# Reading a binder interface on a biotin carrier domain

The most distinctive residue of this site is a lysine at the tip of the domain, in the motif A-M-K, where the living cell attaches biotin. The target is the biotin carboxyl carrier protein of acetyl-CoA carboxylase from Alphaproteobacteria, and the binder is a small helical protein.

Target sequence: MSKIDKTDLENITLIKKELKLKNVTSVKIKKGDYEIELSSQNQPLSLNPATSVASPKNPSTNTEKIEKSPSSENIVKSPMVGVAYLSVDPSTPPYVKVGQHVKQGETLLLIEAMKTFNEVKAPKSGIVKKIIVLNSQPVEFGDDLLIFE

Starting binder sequence: SNYSSSLNQSRIRYYLMYFFRKNLEEVEKILSKVEKEGVSDKKVIEELFEAFAEFSKEHKLDFSEDEIREYLKDVGYENLKKNFKIVLKRNQ

The two are predicted to dock like this:
């Protein structure tokens, strides 16, 4: 007796629907010797809010439409619409990291636009204070990418 | 689904850069045939397709051959060469 009946399937389907609507991360159903586990395949970044207590690294609340006022010449902005990549490929370390000293003209990251990758280079020498953009993040013209000290 | 295809096209672009980095000598040899041997862009793209398709299978990247072929045909030789130069620069 280790098979799921139609009733169990209906319950699982309902629970799956509620998981999508209620932000539940996993559900486990055990019936005798048989068990089924459902989990929402969340990205690690999506789980950050659940693990980050003191600093809500909210990707946004999003407000991503709080219009950036360029309040500092230390902000590097996207020169084009595309997808930002912090490294040249999935297995290579990022071009730069927080606290790294870079020289004017050094590549900070790539923007993939249309059919090619385009280097975004440091407009001046300095120390990377914060990397705003995430790997694989879509960006628009003028979006903040990175902040120098 | 079409969403899956669109996402795979985005992933294909980024994983092609990975293929370039892992196969620098082979890719450089293939791409240089246009200049050094007068081979057409089309033949060079076909050679890259065969190499990347094999790489994709070996690394279980879950790209269909049709997706790879469509991408490489759309990108074209000049853009592939440009992207490869970015990999060469980073790999030094």

That lysine is the target's K115. Around it lie the target's F117, a broad non-polar patch; E112 and E119, both acidic; and the loop from S87 to T92, which offers D89, P90 and exposed backbone.

Two binder helices do most of the work. On helix 1, Y14 covers the target's Y85, P90 and F117, R13 pairs with E112, R21 pairs with D89, and M17 sits on V88 and F117. On helix 5, N83 hydrogen-bonds to the backbone of K115 and F117, I86 covers L110 and F117, and K89 pairs with E119. Between them, D74 on helix 4 forms a salt bridge with K115.

Both the structures and the verdicts here are computed, with a model judging predicted interfaces; nothing is measured. Each design is compared with the reference, the best design so far. Try to guess each outcome before reading it.

## 1. Y to W at position 14, Y to H at position 15, E to K at position 54

Positions 14 and 15 are on helix 1. Y14 touches the target's Y85, D89, P90 and F117 and hydrogen-bonds to S87 and D89; Y15 rests on P90. E54, on helix 3, touches nothing on the target.

The modelled interface improves by a large margin, and all three swaps enter the reference. W14 keeps its four neighbors, adds N135 and still bonds to the backbone of S87, while H15 stays on P90. Tryptophan's larger aromatic surface may contribute, but the swaps arrive together and none can be credited alone.

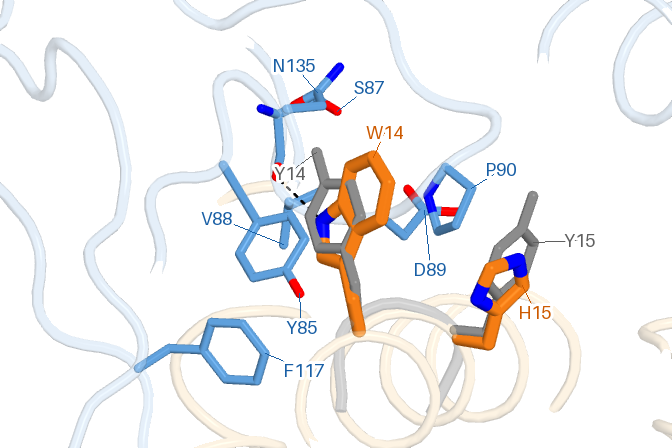
Close-up of Y to W at position 14 and Y to H at position 15, old side chains gray, new ones orange, and target residues including Y85, P90, F117 and N135 blue. Each close-up shows one of several predicted models, with close polar atoms joined by dashes; the text counts only contacts that most of the models share.

## 2. H to F at position 15, E to K at position 58

H15 lies against the target's P90. E58, on helix 3, has no target contact.

Predicted binding is far weaker, so the reference stands. F15 no longer reaches P90, and elsewhere L7 loses V83 and R21 loses its packing against D89. Phenylalanine is aromatic like histidine but has no polar group, which may suit this position less; the swap at 58 remains a possible contributor.

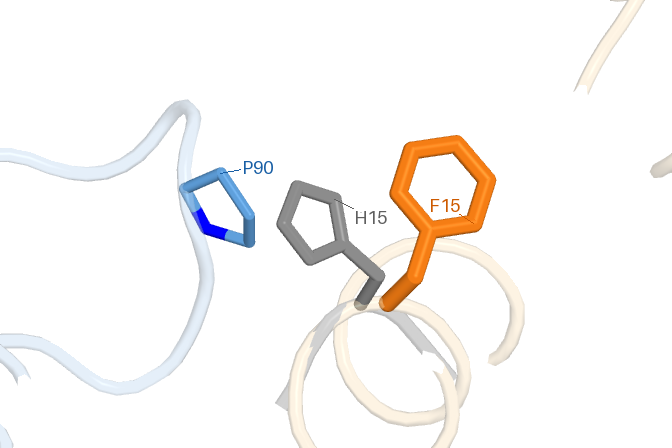
Close-up of H to F at position 15, with the target's P90.

## 3. R to K at position 21

R21, on helix 1, forms a salt bridge with the target's D89 and hydrogen-bonds to S91 and T92. This swap stands alone, and it keeps the positive charge.

The modelled interface deteriorates sharply, and R21 stays. The model does not settle on a reliable pose, so K21's contacts cannot be read. Charge alone is apparently not enough: arginine can form more hydrogen bonds than lysine, which probably matters beside an acid and two hydroxyl residues.

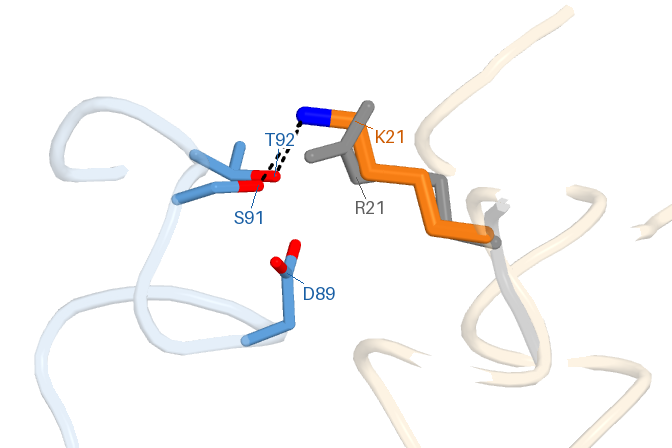
Close-up of R to K at position 21, with the target's D89, S91 and T92.

## 4. S to M at position 4, N to F at position 91

S4 is near the start of helix 1 and N91 near the end of helix 5. Neither has a steady contact with the target.

Predicted binding is stronger, and both swaps join the reference. M4 still touches nothing, whereas F91 now lies against the target's V88 and T92. The added non-polar contact at 91 is the likelier source of the gain, though the pair is not separated.

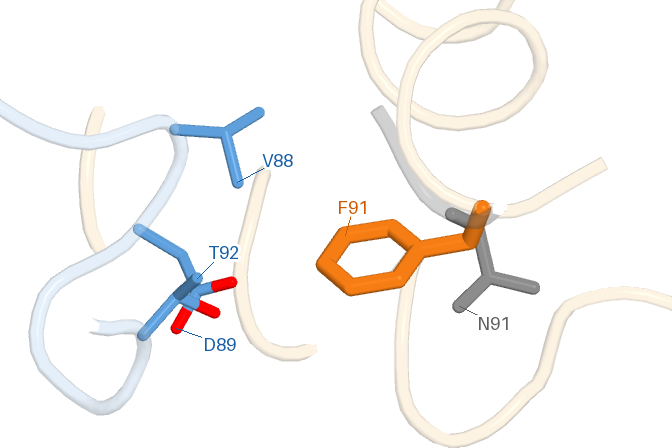
Close-up of N to F at position 91, with the target's V88, D89 and T92.

## 5. Y to G at position 18

Y18, on helix 1, leans on the target's D89 and S91. Glycine removes the whole side chain, and glycine is usually unfavorable within a helix.

Even so, the modelled interface improves, and G18 is carried forward. Only a faint contact with D89 remains. Nearby, R21 packs against T92 instead of hydrogen-bonding to it, and D74 regains a backbone hydrogen bond to K115. Perhaps the bulky ring crowds the loop, but the contacts do not prove it.

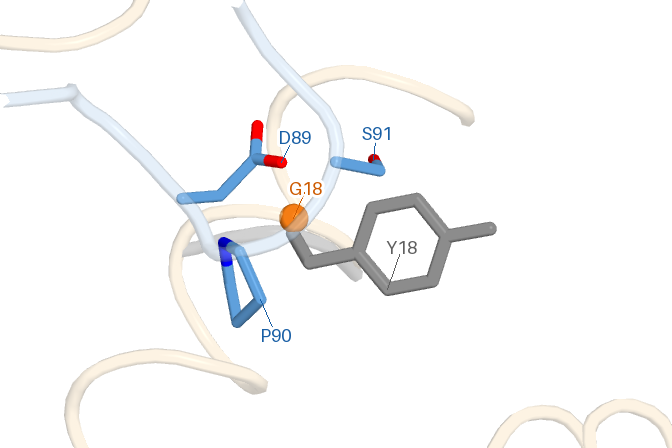
Close-up of Y to G at position 18, with the target's D89, P90 and S91.

## 6. N to R at position 8, V to A at position 27, S to A at position 56, V to T at position 75

Only V75, on helix 4, touches the target, resting on K115. Positions 8, 27 and 56 lie on helices 1, 2 and 3, away from it.

Predicted binding is stronger again, and all four swaps are kept. T75 makes only a slight contact with K115, and R21 recovers its hydrogen bond to T92. Threonine's polarity may suit the charged lysine better than valine does, but three other swaps could share the effect.

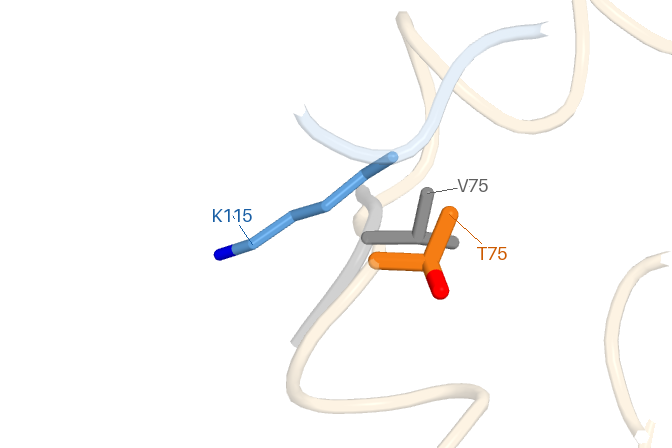
Close-up of V to T at position 75, with the target's K115.

## 7. G to P at position 18, K to M at position 89, R to S at position 90

G18 grazes the target's D89. On helix 5, K89 forms a salt bridge with E119, with K121 close by, and R90 lies against Y95.

The modelled interface deteriorates, and the reference is unchanged. P18 packs against D89, S90 moves to V88, and M89 keeps only a trace of E119. Methionine carries no charge to pair with that glutamate, a plausible cost, although the three swaps are not separated.

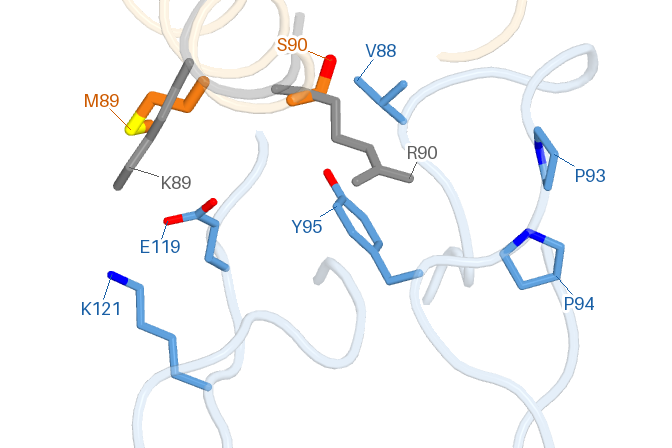
Close-up of K to M at position 89 and R to S at position 90, with target residues including V88, Y95, E119 and K121.

## 8. L to I at position 7, W to Y at position 14, K to Q at position 22, K to R at position 89

L7 touches the target's V83, and W14 covers Y85, D89, P90, F117 and N135. K22 merely grazes S91, and K89 pairs with E119.

Predicted binding is about the same, and the reference stays. I7 loses V83, and Y14 gives up N135 but hydrogen-bonds to S87 and D89. Q22 changes little, and R89 keeps the salt bridge, as its positive charge would allow. Small effects may be cancelling, so this does not rank tryptophan against tyrosine.

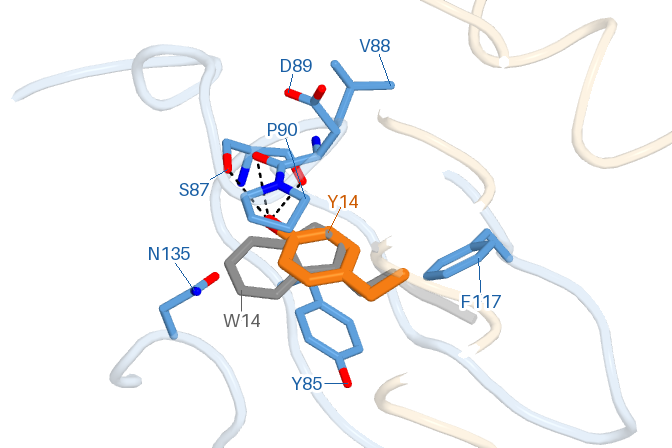
Close-up of W to Y at position 14, with target residues including Y85, S87, D89, P90, F117 and N135.

## 9. S to E at position 6, Q to A at position 9

Both positions are on helix 1, and neither S6 nor Q9 touches the target.

The modelled interface improves, and both swaps enter the reference. E6 and A9 make no target contact either, so the contacts do not explain the gain. An effect within the binder itself is possible, but nothing here shows one.

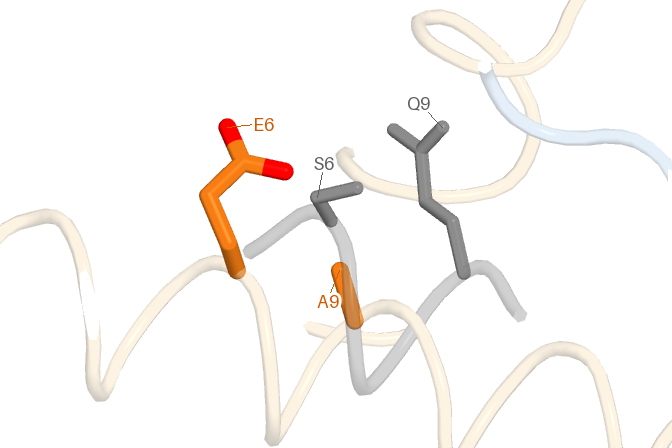
Close-up of S to E at position 6 and Q to A at position 9, with no target residue close enough to be drawn.

## 10. T to W at position 75

T75 only skims the target's K115. Tryptophan is far larger, and the swap is made alone.

Predicted binding is weaker, and T75 stays. W75 does cover K115 and F117, yet D74 loses its salt bridge with K115, R13 its packing there, and R11 its contact with S136. The large ring probably gains surface at its neighbors' expense.

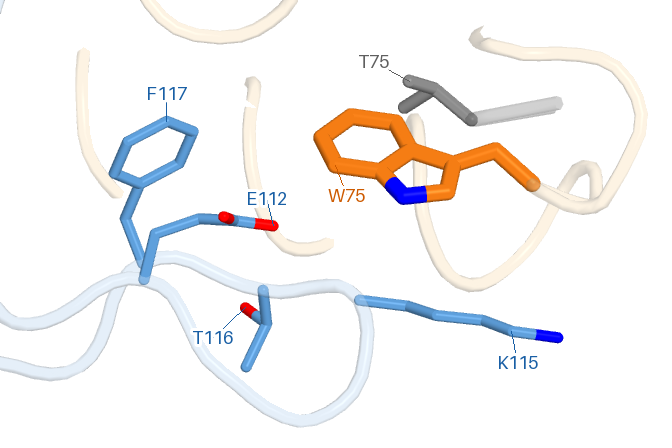
Close-up of T to W at position 75, with the target's E112, K115, T116 and F117.

## 11. Y to T at position 3, M to R at position 17, D to S at position 74, R to M at position 90

Y3 rests on the target's P138, M17 on V88 and F117, and R90 on Y95. D74 holds K115 through a salt bridge and a backbone hydrogen bond.

The modelled interface deteriorates by a wide margin, leaving the reference as it was. T3 loses P138, and S74 hardly meets K115. R17 keeps both neighbors and bonds to the backbone of V88, while M90 shifts to V88 and T92. Losing the negative charge opposite K115 is a reasonable suspect, but not an isolated one.

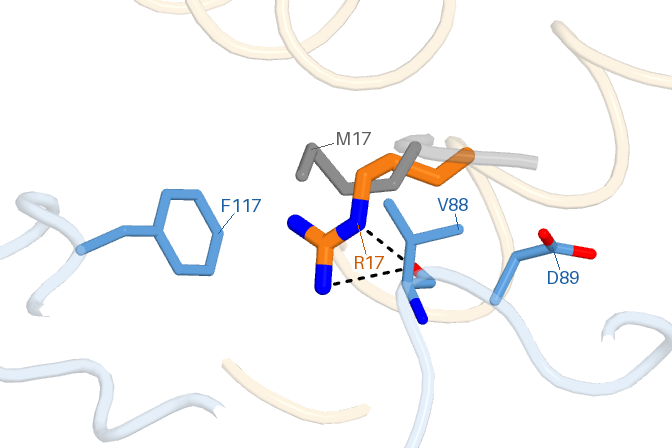
Close-up of M to R at position 17, with the target's V88, D89 and F117.

## 12. L to R at position 7, G to E at position 18, N to T at position 83, I to K at position 86

L7 touches the target's V83, G18 grazes D89, and I86 covers L110 and E119. N83 hydrogen-bonds to the backbone of K115 and F117 and packs against T116 and F117.

Predicted binding is much weaker, and none of the swaps is kept. No dependable pose emerges, so new contacts cannot be described. Charged side chains replacing L7 and I86 on non-polar neighbors may be part of the problem.

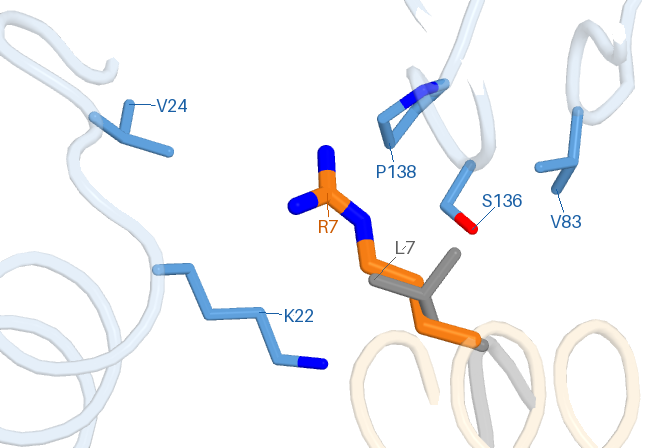
Close-up of L to R at position 7, with the target's K22, V24, V83, S136 and P138.

## 13. D to W at position 74, N to W at position 83

D74 pairs with the target's K115, and N83 bonds to the backbone of K115 and F117. Both swaps put a large aromatic where a smaller polar residue sits.

The modelled interface is far worse, and D74 and N83 remain. Again the pose is too uncertain to read. Tryptophan cannot supply aspartate's charge, a likely loss beside K115, but the two positions change together.

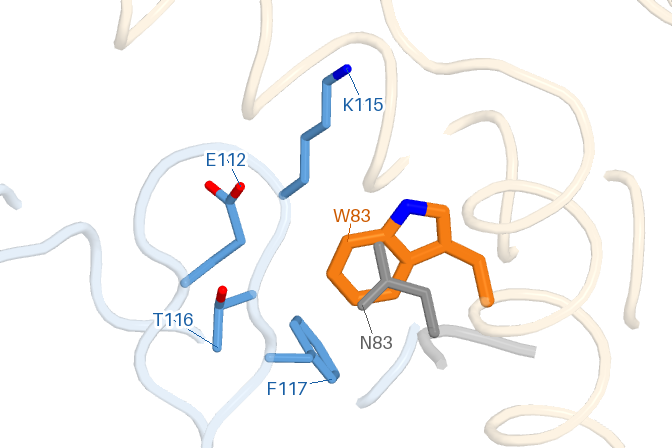
Close-up of N to W at position 83, with the target's E112, K115, T116 and F117.

## 14. T to S at position 75, K to R at position 82

T75 skims the target's K115, and K82, on helix 5, lies against T116.

Predicted binding hardly moves, so the reference stays. S75 behaves much like T75, and R82 keeps T116 while adding a hydrogen bond to N118. R13 gains packing against E112, but D74 loses both its bonds to K115. These gains and losses may offset one another.

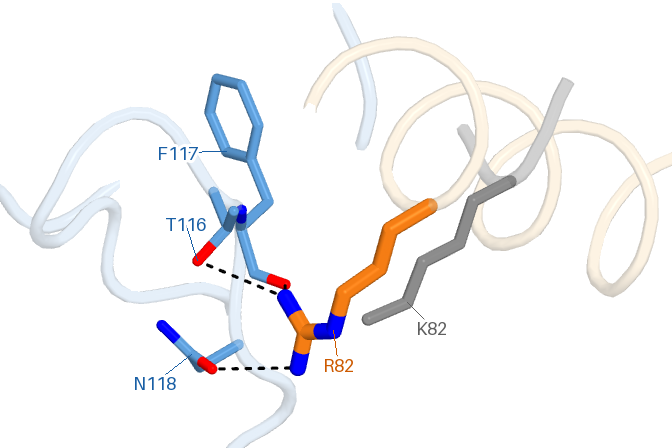
Close-up of K to R at position 82, with the target's T116, F117 and N118.

## 15. T to F at position 75, I to M at position 86

T75 makes its slight contact with the target's K115, and I86 covers L110 and E119.

The modelled interface deteriorates greatly, and both swaps are dropped. F75 packs against K115, while M86 moves to F117. N83 loses its hydrogen bond to the backbone of K115 and its contact with T116. The bulk of phenylalanine may disturb this corner, though the change at 86 may matter as much.

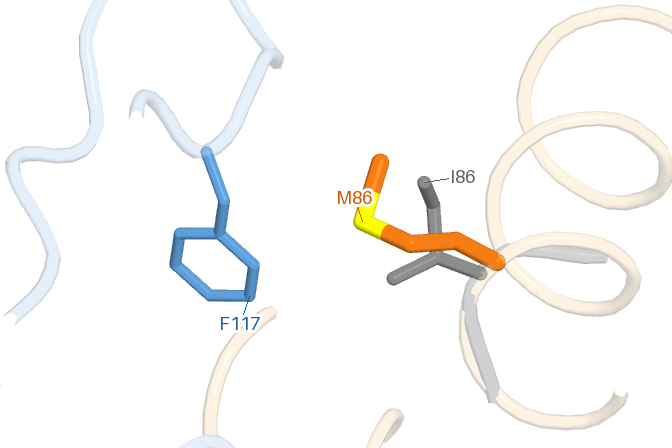
Close-up of I to M at position 86, with the target's F117.

## 16. M to A at position 17

M17 spans the target's V88 and F117. Alanine stays non-polar but is much shorter, and nothing else changes.

Predicted binding is weaker, and M17 stays. A17 still meets F117 but loses V88; I86 gains F117 as R13 loses it. The likely reason is size: alanine covers less non-polar surface.

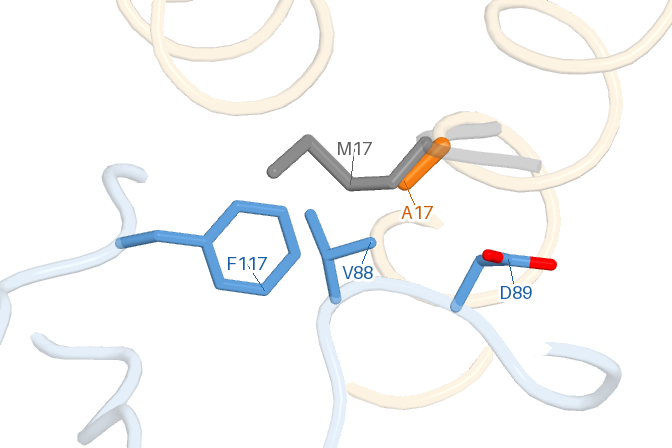
Close-up of M to A at position 17, with the target's V88, D89 and F117.

## 17. R to E at position 90

R90 lies against the target's Y95. This single swap reverses its charge.

The modelled interface is essentially unchanged, and the reference keeps R90. E90 holds Y95, adds a hydrogen bond to it and reaches V88, while F91 loses V88 and K89 its packing against E119. Charge seems to matter little here, perhaps because Y95 is itself uncharged.

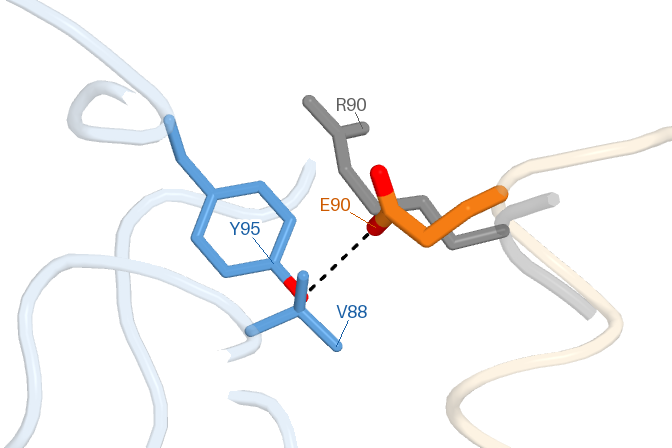
Close-up of R to E at position 90, with the target's V88 and Y95.

## 18. R to K at position 13, H to F at position 15, M to Y at position 17

R13 forms a salt bridge with the target's E112 and packs against K115 and F117. H15 rests on P90, and M17 on V88 and F117.

Predicted binding is far weaker, and the reference is kept. The pose is not reliable enough to show new contacts. K13 retains the positive charge, so charge loss is not the explanation; F15 again lacks a polar group, but the three effects cannot be separated.

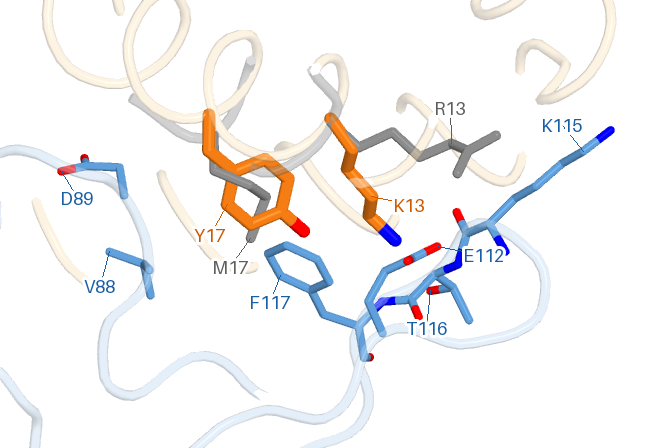
Close-up of R to K at position 13 and M to Y at position 17, with target residues including V88, E112, K115 and F117.

## What this target wants from a binder

The best design overall is the reference formed at design 9, carrying the swaps from designs 1, 4, 5, 6 and 9. Its predicted binding is far stronger than the starting binder's.

Final binder sequence: SNYMSELRASRIRWHLMGFFRKNLEEAEKILSKVEKEGVSDKKVIEELFEAFAKFAKEHKLDFSEDEIREYLKDTGYENLKKNFKIVLKRFQ

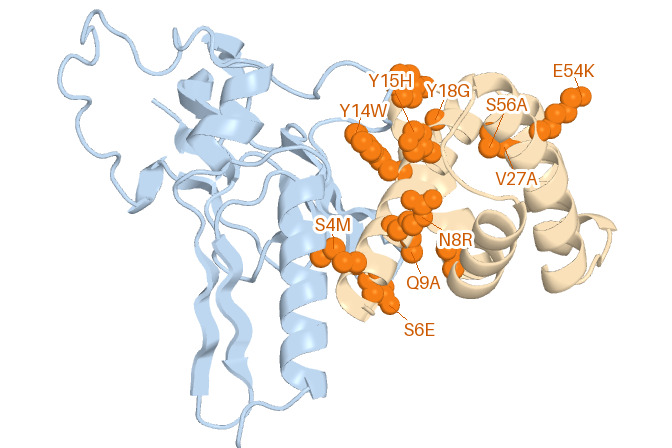
The whole final complex, target pale blue and binder pale orange, with the side chains that differ from the start as orange spheres.

The predictions favor a helix 1 that lays a large aromatic at 14 across the target's Y85, P90 and F117; tryptophan and tyrosine both serve. The clearest single-swap lessons are arginine at 21, facing D89 and T92, and methionine at 17, covering V88 and F117. Histidine at 15 is favored over phenylalanine, though phenylalanine is only tried alongside other swaps.

Around K115, the predictions favor a small polar residue at 75 and advise against a large aromatic. Aspartate at 74 and asparagine at 83 look worth keeping, but their replacements always come in groups, and D74's bonds to K115 can vanish without a predicted cost. On helix 5, a non-polar residue at 86 and a positive charge at 89, facing E119, are sensible choices with the same caution. Position 90 tolerates a reversed charge.

Finally, more contact is not always better: glycine at 18 is favored over tyrosine, and some gains come from positions that never touch the target.